# Designing a minibinder against Nannocystis ExbD/TolR

The site on the Nannocystis biopolymer transport protein ExbD/TolR posed a mixed chemical problem: nonpolar side chains on a helix and nearby strands lay among charged residues and exposed backbone groups. A binder had to cover the greasy surface without stranding the polar groups around it. All structures and binding outcomes here came from computational prediction, and none was measured experimentally.

Target sequence: MLAGMPRPRALLLGLWLPLLACDSKAVEAQTAHIQALEGRLQRVEAEAAALTARVKLLEDERLRQPPPQPPAGAAANIVVEVTADGLRVGDETVDLDRFQALLRERLVARPDLSLHVKADTSVEYARVIEVMDRAKAAGVAKIAMVADPALKR

Starting binder: SPEEEREFRRASLEFMRWLVGKFIKEIKGITEEEKEELRRMMRDYERDFDEGKYDDEEAFDRMKDEFFDRIKAMHRRIERRRRRAQ

Predicted complex (target, then binder):
Amino acid sequence: MLAGMPRPRALLLGLWLPLLACDSKAVEAQTAHIQALEGRLQRVEAEAAALTARVKLLEDERLRQPPPQPPAGAAANIVVEVTADGLRVGDETVDLDRFQALLRERLVARPDLSLHVKADTSVEYARVIEVMDRAKAAGVAKIAMVADPALKR
Amino acid sequence: SPEEEREFRRASLEFMRWLVGKFIKEIKGITEEEKEELRRMMRDYERDFDEGKYDDEEAFDRMKDEFFDRIKAMHRRIERRRRRAQ
């Protein structure tokens, strides 16, 4: 008999308990979903870090490899051999001042002169920069640079 | 020949990469951020070379000048920092 609702507040509380339980289960399901996504994010982040580390290793290996030797230049080329002991142009050993003067002399005759710089692989960075600076100061526009392990012989 | 010129420019680019490797190894006080800056610089030059942006010899020569200016500027920046740290 429906007069058995003398406490409608009790029935309303009963109806709201399943509603509250539904909200709790939805929260639990969403929490589990968030945790799964966090796990997937962590795996993706770990994979990205591993790939980044691998790329850096490969780049460092490439940086250590000596470059291939280019083909011989045109007949108008001048070659300077750079070693720890000094500079050589042809059979002449030169210092940096003589090198710059020699290039200036040759540029009068051939303004389109190409310079090839052959550096011993043991030559310090600063030595290569000094040679480059002097060639540019002499006015050489075309400079090709190579590393040549054979120069140590 | 145009093919020989391209090979020669490629060899020059490879030398620049090797010189960056020497810079990273030899220059005292270089930071990991500075090493990455140099790696990125070389990646960008190599990409632009492969895309044909340096097929013109004048463009390639300007890139070489830029490279040497940038690497010397970084060297000066590192040296100033080292002197102040004494």

The 86-residue binder had three helices and served as the first lead. Changes always refer to the binder, and residues numbered above 100 always belong to the target.

## Trial 1: p.Phe8Tyr, p.Val20Ala, p.Glu26His, p.Lys64Asn

These changes were expected to hurt binding. In helix 1, Tyr8 traded packing on His116 and Ala144 for target Ala74 and Ser114, while the smaller Ala20 lost target Leu63. His26 and helix 3's Asn64 gave up hydrogen bonds to the backbones of Tyr125 and Ile143, respectively. Any of these losses could have contributed.

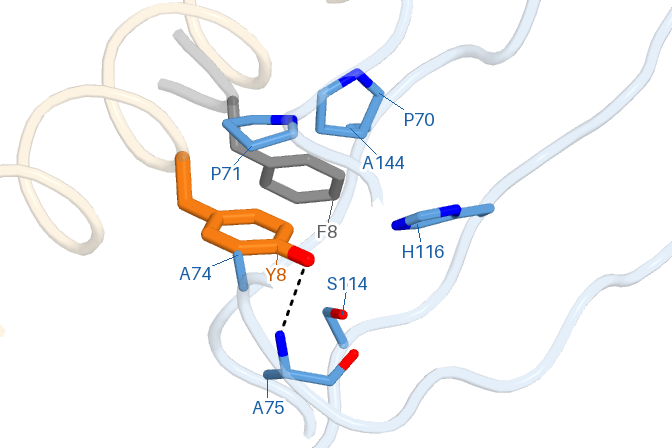
The p.Phe8Tyr change near target Pro70, Ser114, His116 and Ala144, with the old side chain gray, the new one orange and target residues blue. Dashes in these pictures mark polar contacts in a single prediction; the description keeps to bonds found in a majority of the models.

## Trial 2: p.Lys22Tyr, p.Phe68Trp

The pair was computed to be strongly unfavorable, leaving no reliable binding arrangement. Lys22 in helix 1 had hydrogen-bonded to the backbone of Thr121 and Val123, and Phe68 in helix 3 had covered Ile129, Met132 and Met145. Tyrosine may have matched that backbone poorly, or tryptophan may have been too bulky.

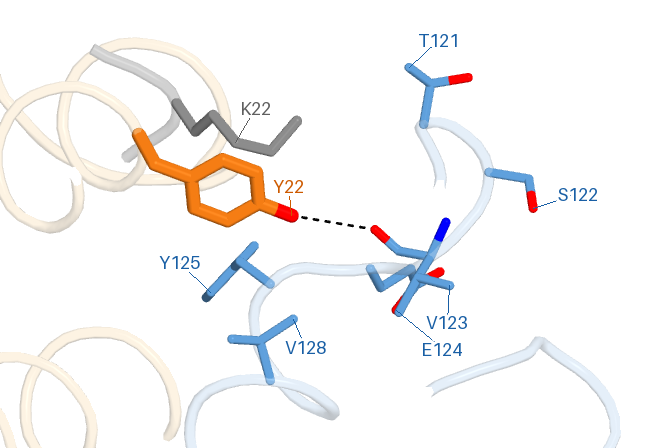
The p.Lys22Tyr change beside target Thr121, Val123 and Glu124.

## Trial 3: p.Phe8Ala, p.Glu26Arg, p.Glu36Tyr, p.Arg43Phe

This set was expected to hurt badly, and the binder could not be placed with confidence. It removed the ring at position 8, reversed the charge that had faced the Tyr125 backbone, and eliminated the salt bridge from helix 2's Arg43 to target Glu59. Any relief from removing Glu36's like charge near Glu59 was apparently insufficient.

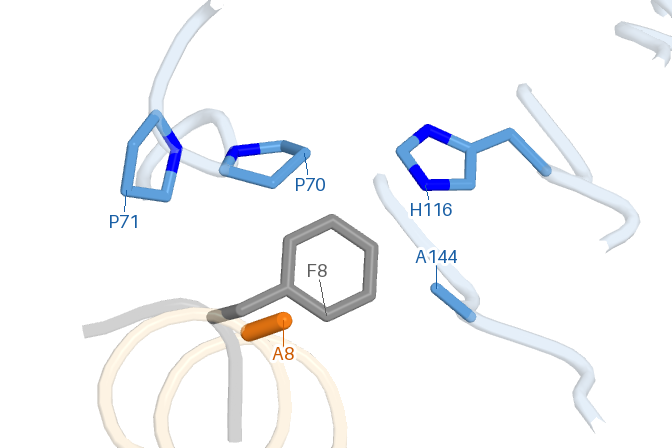
The p.Phe8Ala change near target Pro70, His116 and Ala144.

## Trial 4: p.Phe8Met, p.Ala11Glu, p.Leu19Phe, p.Lys64Tyr

Together these were computed to be unfavorable. In helix 1, Met8 kept His116 but lost Ala144, Glu11 still lay against target Pro70, and Phe19 added Ile129 to its contacts with Tyr125 and Val128. Tyr64 only grazed the target, possibly a poor exchange for lysine's backbone hydrogen bond.

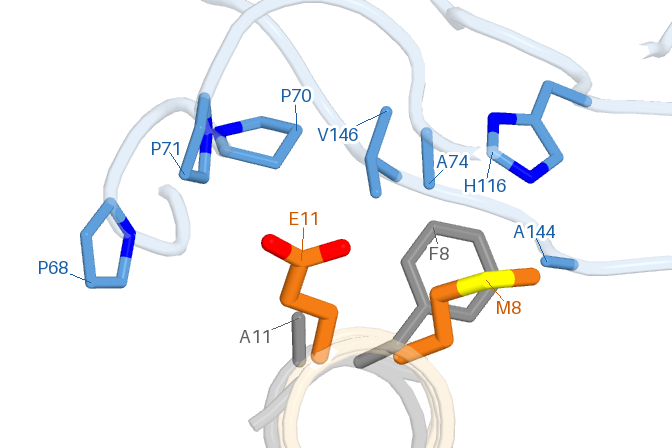
The p.Phe8Met and p.Ala11Glu changes near target Pro70, His116 and Ala144.

## Trial 5: p.Ala11Tyr, p.Glu26Ile

A large cost was predicted for this strongly unfavorable pair, which gave no dependable complex. A bulky ring replaced the small Ala11 against target Pro70, and isoleucine's side chain could not hydrogen-bond to the Tyr125 backbone as glutamate's could. Either crowding or the missing bond might explain it.

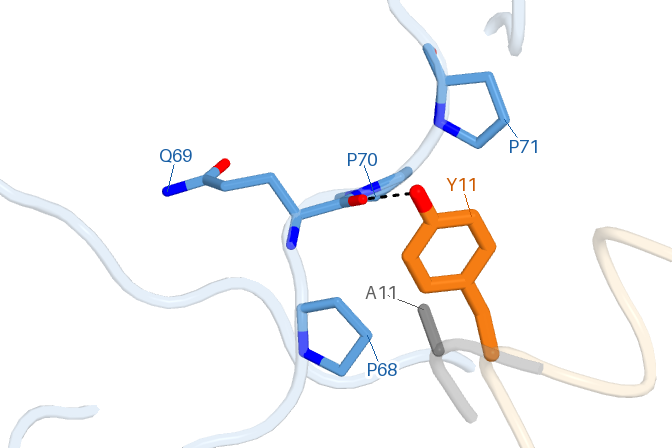
The p.Ala11Tyr change beside target Pro68, Gln69, Pro70 and Pro71.

## Trial 6: p.Glu7Ile, p.Phe8Thr, p.Trp18Thr, p.Glu36Trp

These were expected to hurt considerably. The binder shifted, and none of the new side chains held a steady contact. Helix 1 had rested Glu7 on target Pro71 and Trp18 on target Pro67, Thr121 and Ala147. Shrinking both Phe8 and Trp18 probably removed too much packing surface.

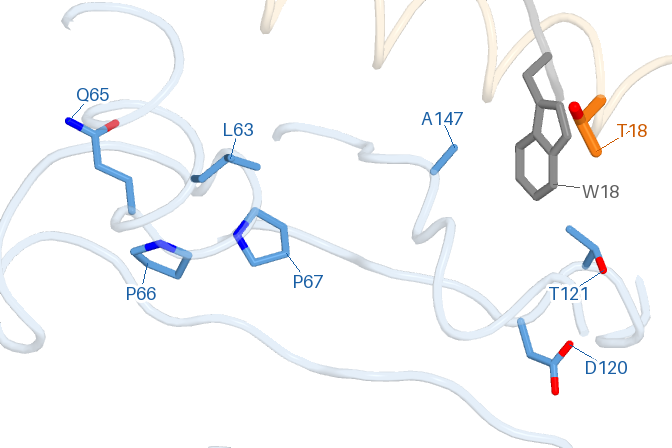
The p.Trp18Thr change near target Pro67, Thr121 and Ala147.

## Trial 7: p.Phe8Glu, p.Ser12Gly, p.Ile24Glu, p.Asp61Gln

This combination was computed to be favorable, and all four changes were carried into the current lead. Glu8 still packed on Ala144 and now hydrogen-bonded to His116, suggesting that a polar partner suited the histidine. Positions 12 and 24 in helix 1 remained marginal, while Gln61 in helix 3 extended its light contact from Ala141 to Lys142 and Ile143. No single change could be credited.

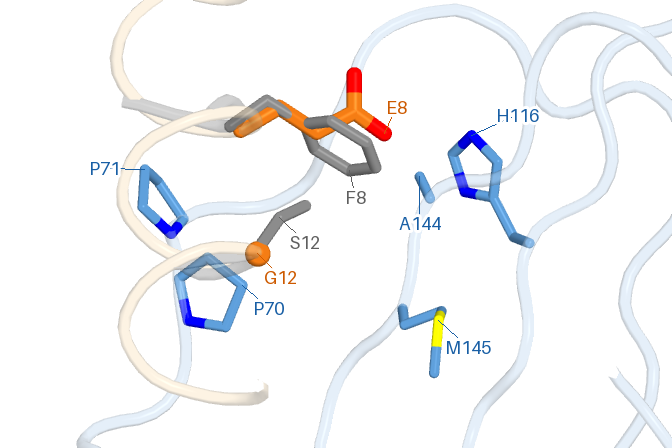
The p.Phe8Glu and p.Ser12Gly changes near target His116, Ala144 and Met145.

## Trial 8: p.Phe15His, p.Arg17Glu, p.Phe68His

The three were expected to hurt severely, and no credible placement emerged. Phe15 in helix 1 had covered Ala119, Val128 and the strand from Met145 to Ala147. Polar histidines there and at position 68 probably suited the greasy surface poorly. Glu17 also replaced an arginine that had bonded to target Arg62's backbone despite their like charges.

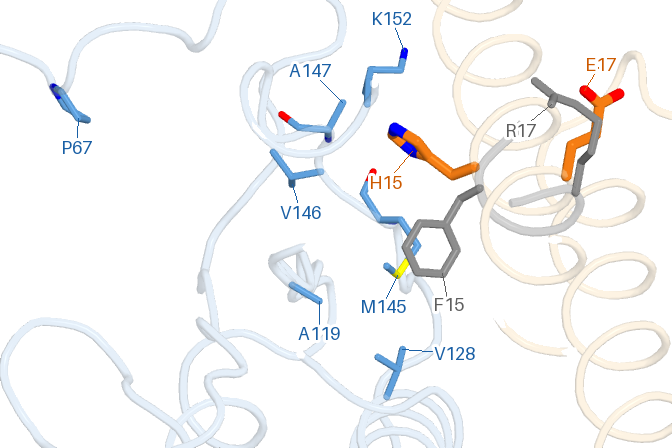
The p.Phe15His and p.Arg17Glu changes near target Val128, Met145 and Ala147.

## Trial 9: p.Phe23Tyr, p.Glu57Ser, p.Phe68Tyr

This variant was computed to be highly unfavorable, with its position on the target unresolved. It added hydroxyls to two packing rings, helix 1's Phe23 on Tyr125 and Phe68 on its nonpolar patch, and shortened helix 3's Glu57 beside Lys142. Burying a hydroxyl can be costly, but the cause remained unclear.

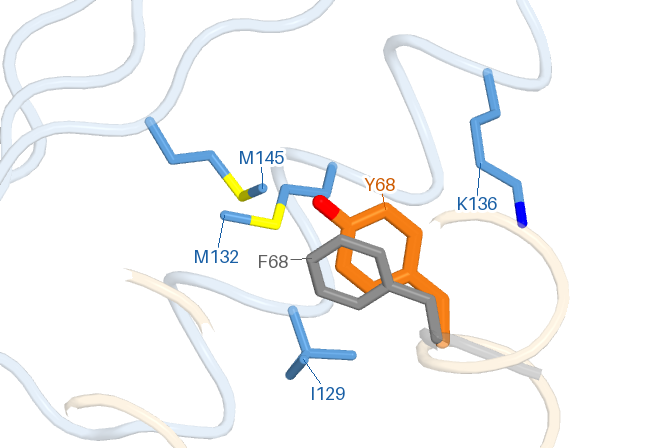
The p.Phe68Tyr change near target Ile129, Met132, Lys136 and Met145.

## Trial 10: p.Glu24Leu, p.Arg43Ile, p.Phe68Tyr

Binding was expected to be hurt by this set. Leu24, like the glutamate, merely brushed target Leu63. Ile43 touched target Glu59 but could not form arginine's salt bridge, and Tyr68 kept Ile129 and Met132 while losing Met145. The complex persisted, so Tyr68 did not necessarily abolish docking.

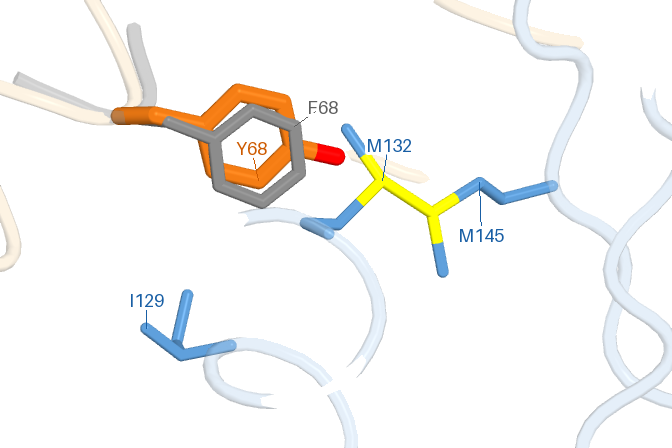
The p.Phe68Tyr change against target Ile129, Met132 and Met145.

## Trial 11: p.Arg17Ile, p.Trp18Phe, p.Phe68Tyr

These changes were computed to be about neutral, and the current lead stayed. Ile17 packed on target Arg62 without the former hydrogen bond or charge repulsion, and binder Glu14 gained a salt bridge to that arginine. This may have offset Phe18 losing target Pro66 and Ala147, and Tyr68 again losing Met145.

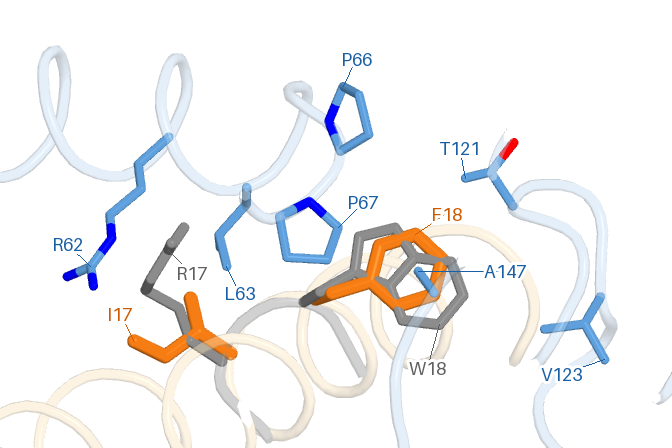
The p.Trp18Phe and p.Arg17Ile changes near target Arg62, Pro67 and Thr121.

## Trial 12: p.Glu57Trp, p.Lys64Ser, p.His75Tyr

This helix 3 set was expected to hurt greatly. Trp57 added packing on Ala141, but Ser64 bonded to Lys136 instead of the Ile143 backbone, and Tyr75 largely lost histidine's contact with Tyr125. Binder Glu8 also lost its His116 bond and Phe15 part of its packing, suggesting that the disturbance reached helix 1.

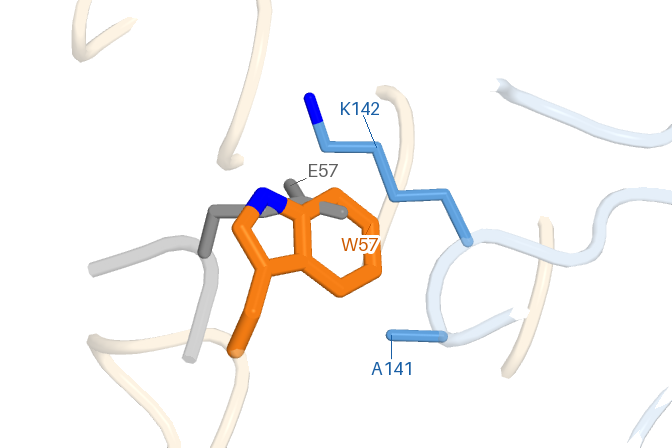
The p.Glu57Trp change beside target Ala141 and Lys142.

## Trial 13: p.Lys22Tyr, p.Glu57Gln, p.Ile71Thr

The result was computed to be very unfavorable, with no trustworthy complex. Tyr22 again removed the amine suited to the Thr121 and Val123 backbone. Gln57 removed a negative charge beside Lys142, and Thr71 put a smaller, polar group where helix 3 had packed on Tyr125. Their separate costs were unknown.

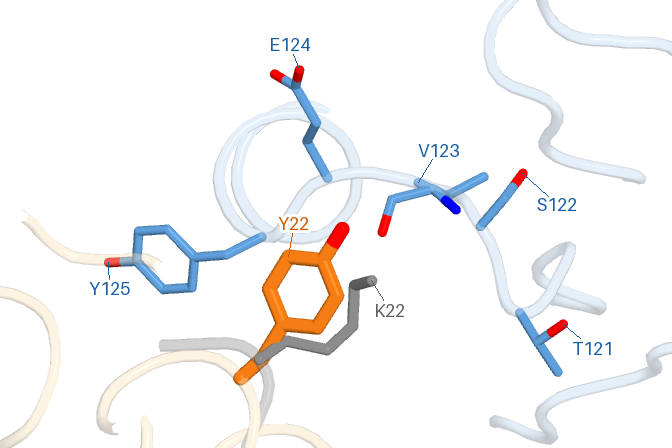
The p.Lys22Tyr variant laid onto the earlier design's pose, near target Thr121, Val123 and Glu124.

## Trial 14: p.Met42Val, p.Glu58Ala, p.Lys64Phe

These changes were expected to help, and all entered the current lead. Positions 42 in helix 2 and 58 in helix 3 had no steady target contact before or after. Phe64 exchanged lysine's hydrogen bond for packing on Ile143 and Met145, plausibly a good match for those nonpolar side chains. The binder shifted, with Phe15 gaining Met132 but leaving Ala119, Val146 and Ala147.

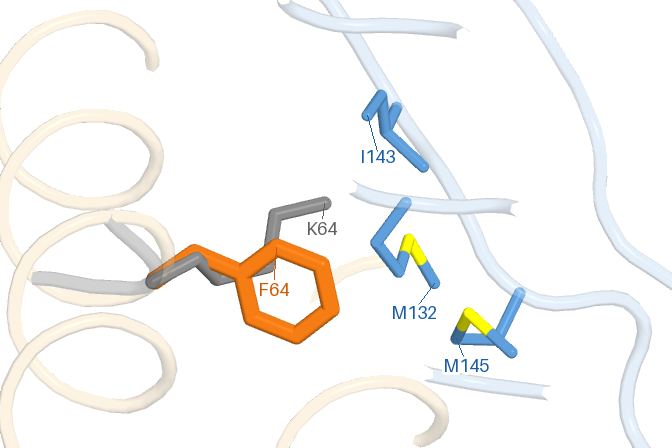
The p.Lys64Phe change near target Met132, Ile143 and Met145, with the old binder laid onto the new pose.

## Trial 15: p.Glu14Gln, p.Phe15Leu, p.Glu26Lys

This helix 1 trio was computed to be markedly unfavorable. Gln14 lost glutamate's contact with Lys152, and the smaller Leu15 left Val128 for Ile143 and Ala144. Lys26 lost both Glu124 and the Tyr125 backbone bond, consistent with that spot preferring a hydrogen-bond acceptor.

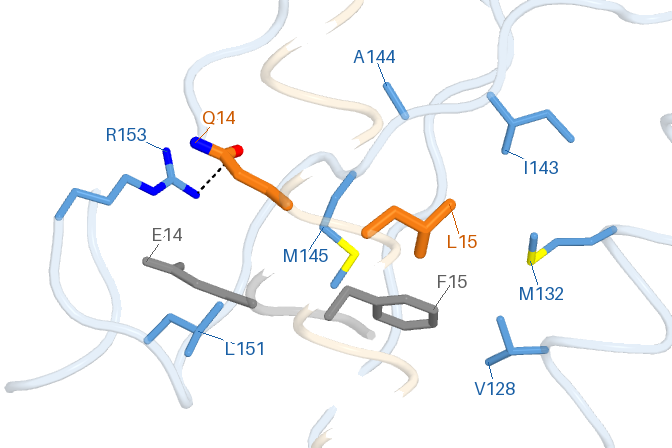
The p.Phe15Leu and p.Glu14Gln changes near target Val128, Met132, Met145 and Leu151.

## Trial 16: p.Phe64Ile, p.Ile71Leu

The pair was expected to help and was carried forward. Ile64 packed on Met145 alone, while Leu71 kept the Tyr125 contact. Binder Phe15 regained Ala119, Val146 and Ala147, although Glu8 lost a salt bridge to Lys142. The smaller residue at 64 may have let helix 1 settle back, but neither change was tested alone.

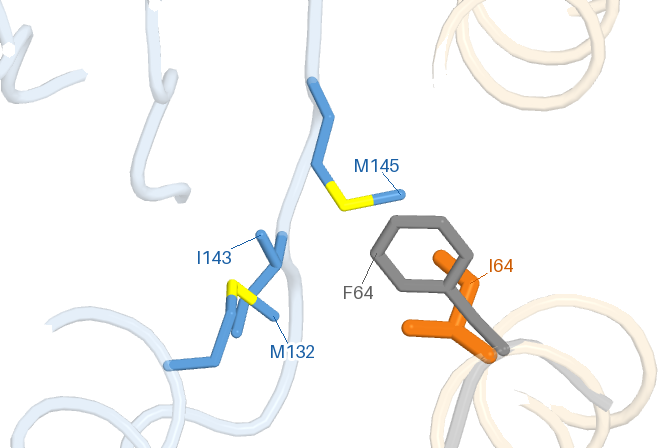
The p.Phe64Ile change near target Met132, Ile143 and Met145.

## The resulting design

The best design came from trial 16 and was predicted to bind far better than the start, with a confidently modelled interface. It carried p.Phe8Glu, p.Ser12Gly, p.Ile24Glu, p.Met42Val, p.Glu58Ala, p.Asp61Gln, p.Lys64Ile and p.Ile71Leu.

Final binder: SPEEEREERRAGLEFMRWLVGKFEKEIKGITEEEKEELRRMVRDYERDFDEGKYDDEAAFQRMIDEFFDRLKAMHRRIERRRRRAQ

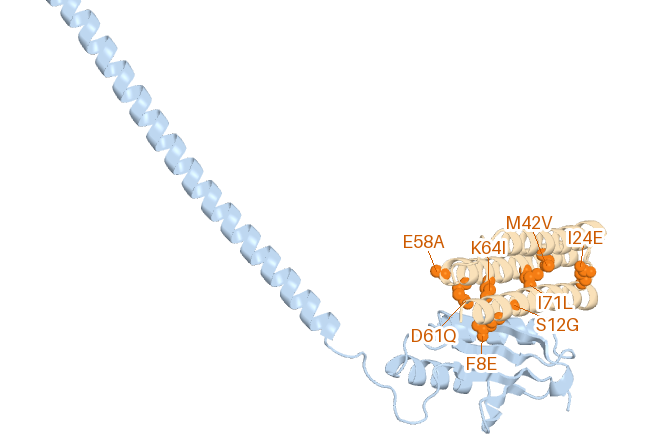
The whole final complex, with the target pale blue, the binder pale orange and side chains that differ from the start as orange spheres.

## What the target wants from a binder

The predictions favored a nonpolar core built from helices 1 and 3. Aromatic Phe15, Trp18 and Phe68 covered the surface around Ala119, Val128, Ile129, Met132, Met145 and Ala147, with Ile64 also on Met145. Binder Leu19, Phe23, Ile27 and Leu71 surrounded Tyr125.

At the rim, they favored polar partners: binder Lys22, Glu26 and Gln61 bonded to target backbone, while binder Asp65 and Lys72 formed salt bridges with Lys136 and Asp133. Position 8 needed no ring, and Glu8 ended up packing on Ala144 without its earlier His116 bond.

Because changes came in groups, the warnings were tentative. The predictions argued against replacing Phe15, Lys22 or Glu26, against histidine or tryptophan at 68, and against threonine at 18 or 71. At position 64 they favored isoleucine or phenylalanine over the hydroxyl- or amide-bearing side chains tried.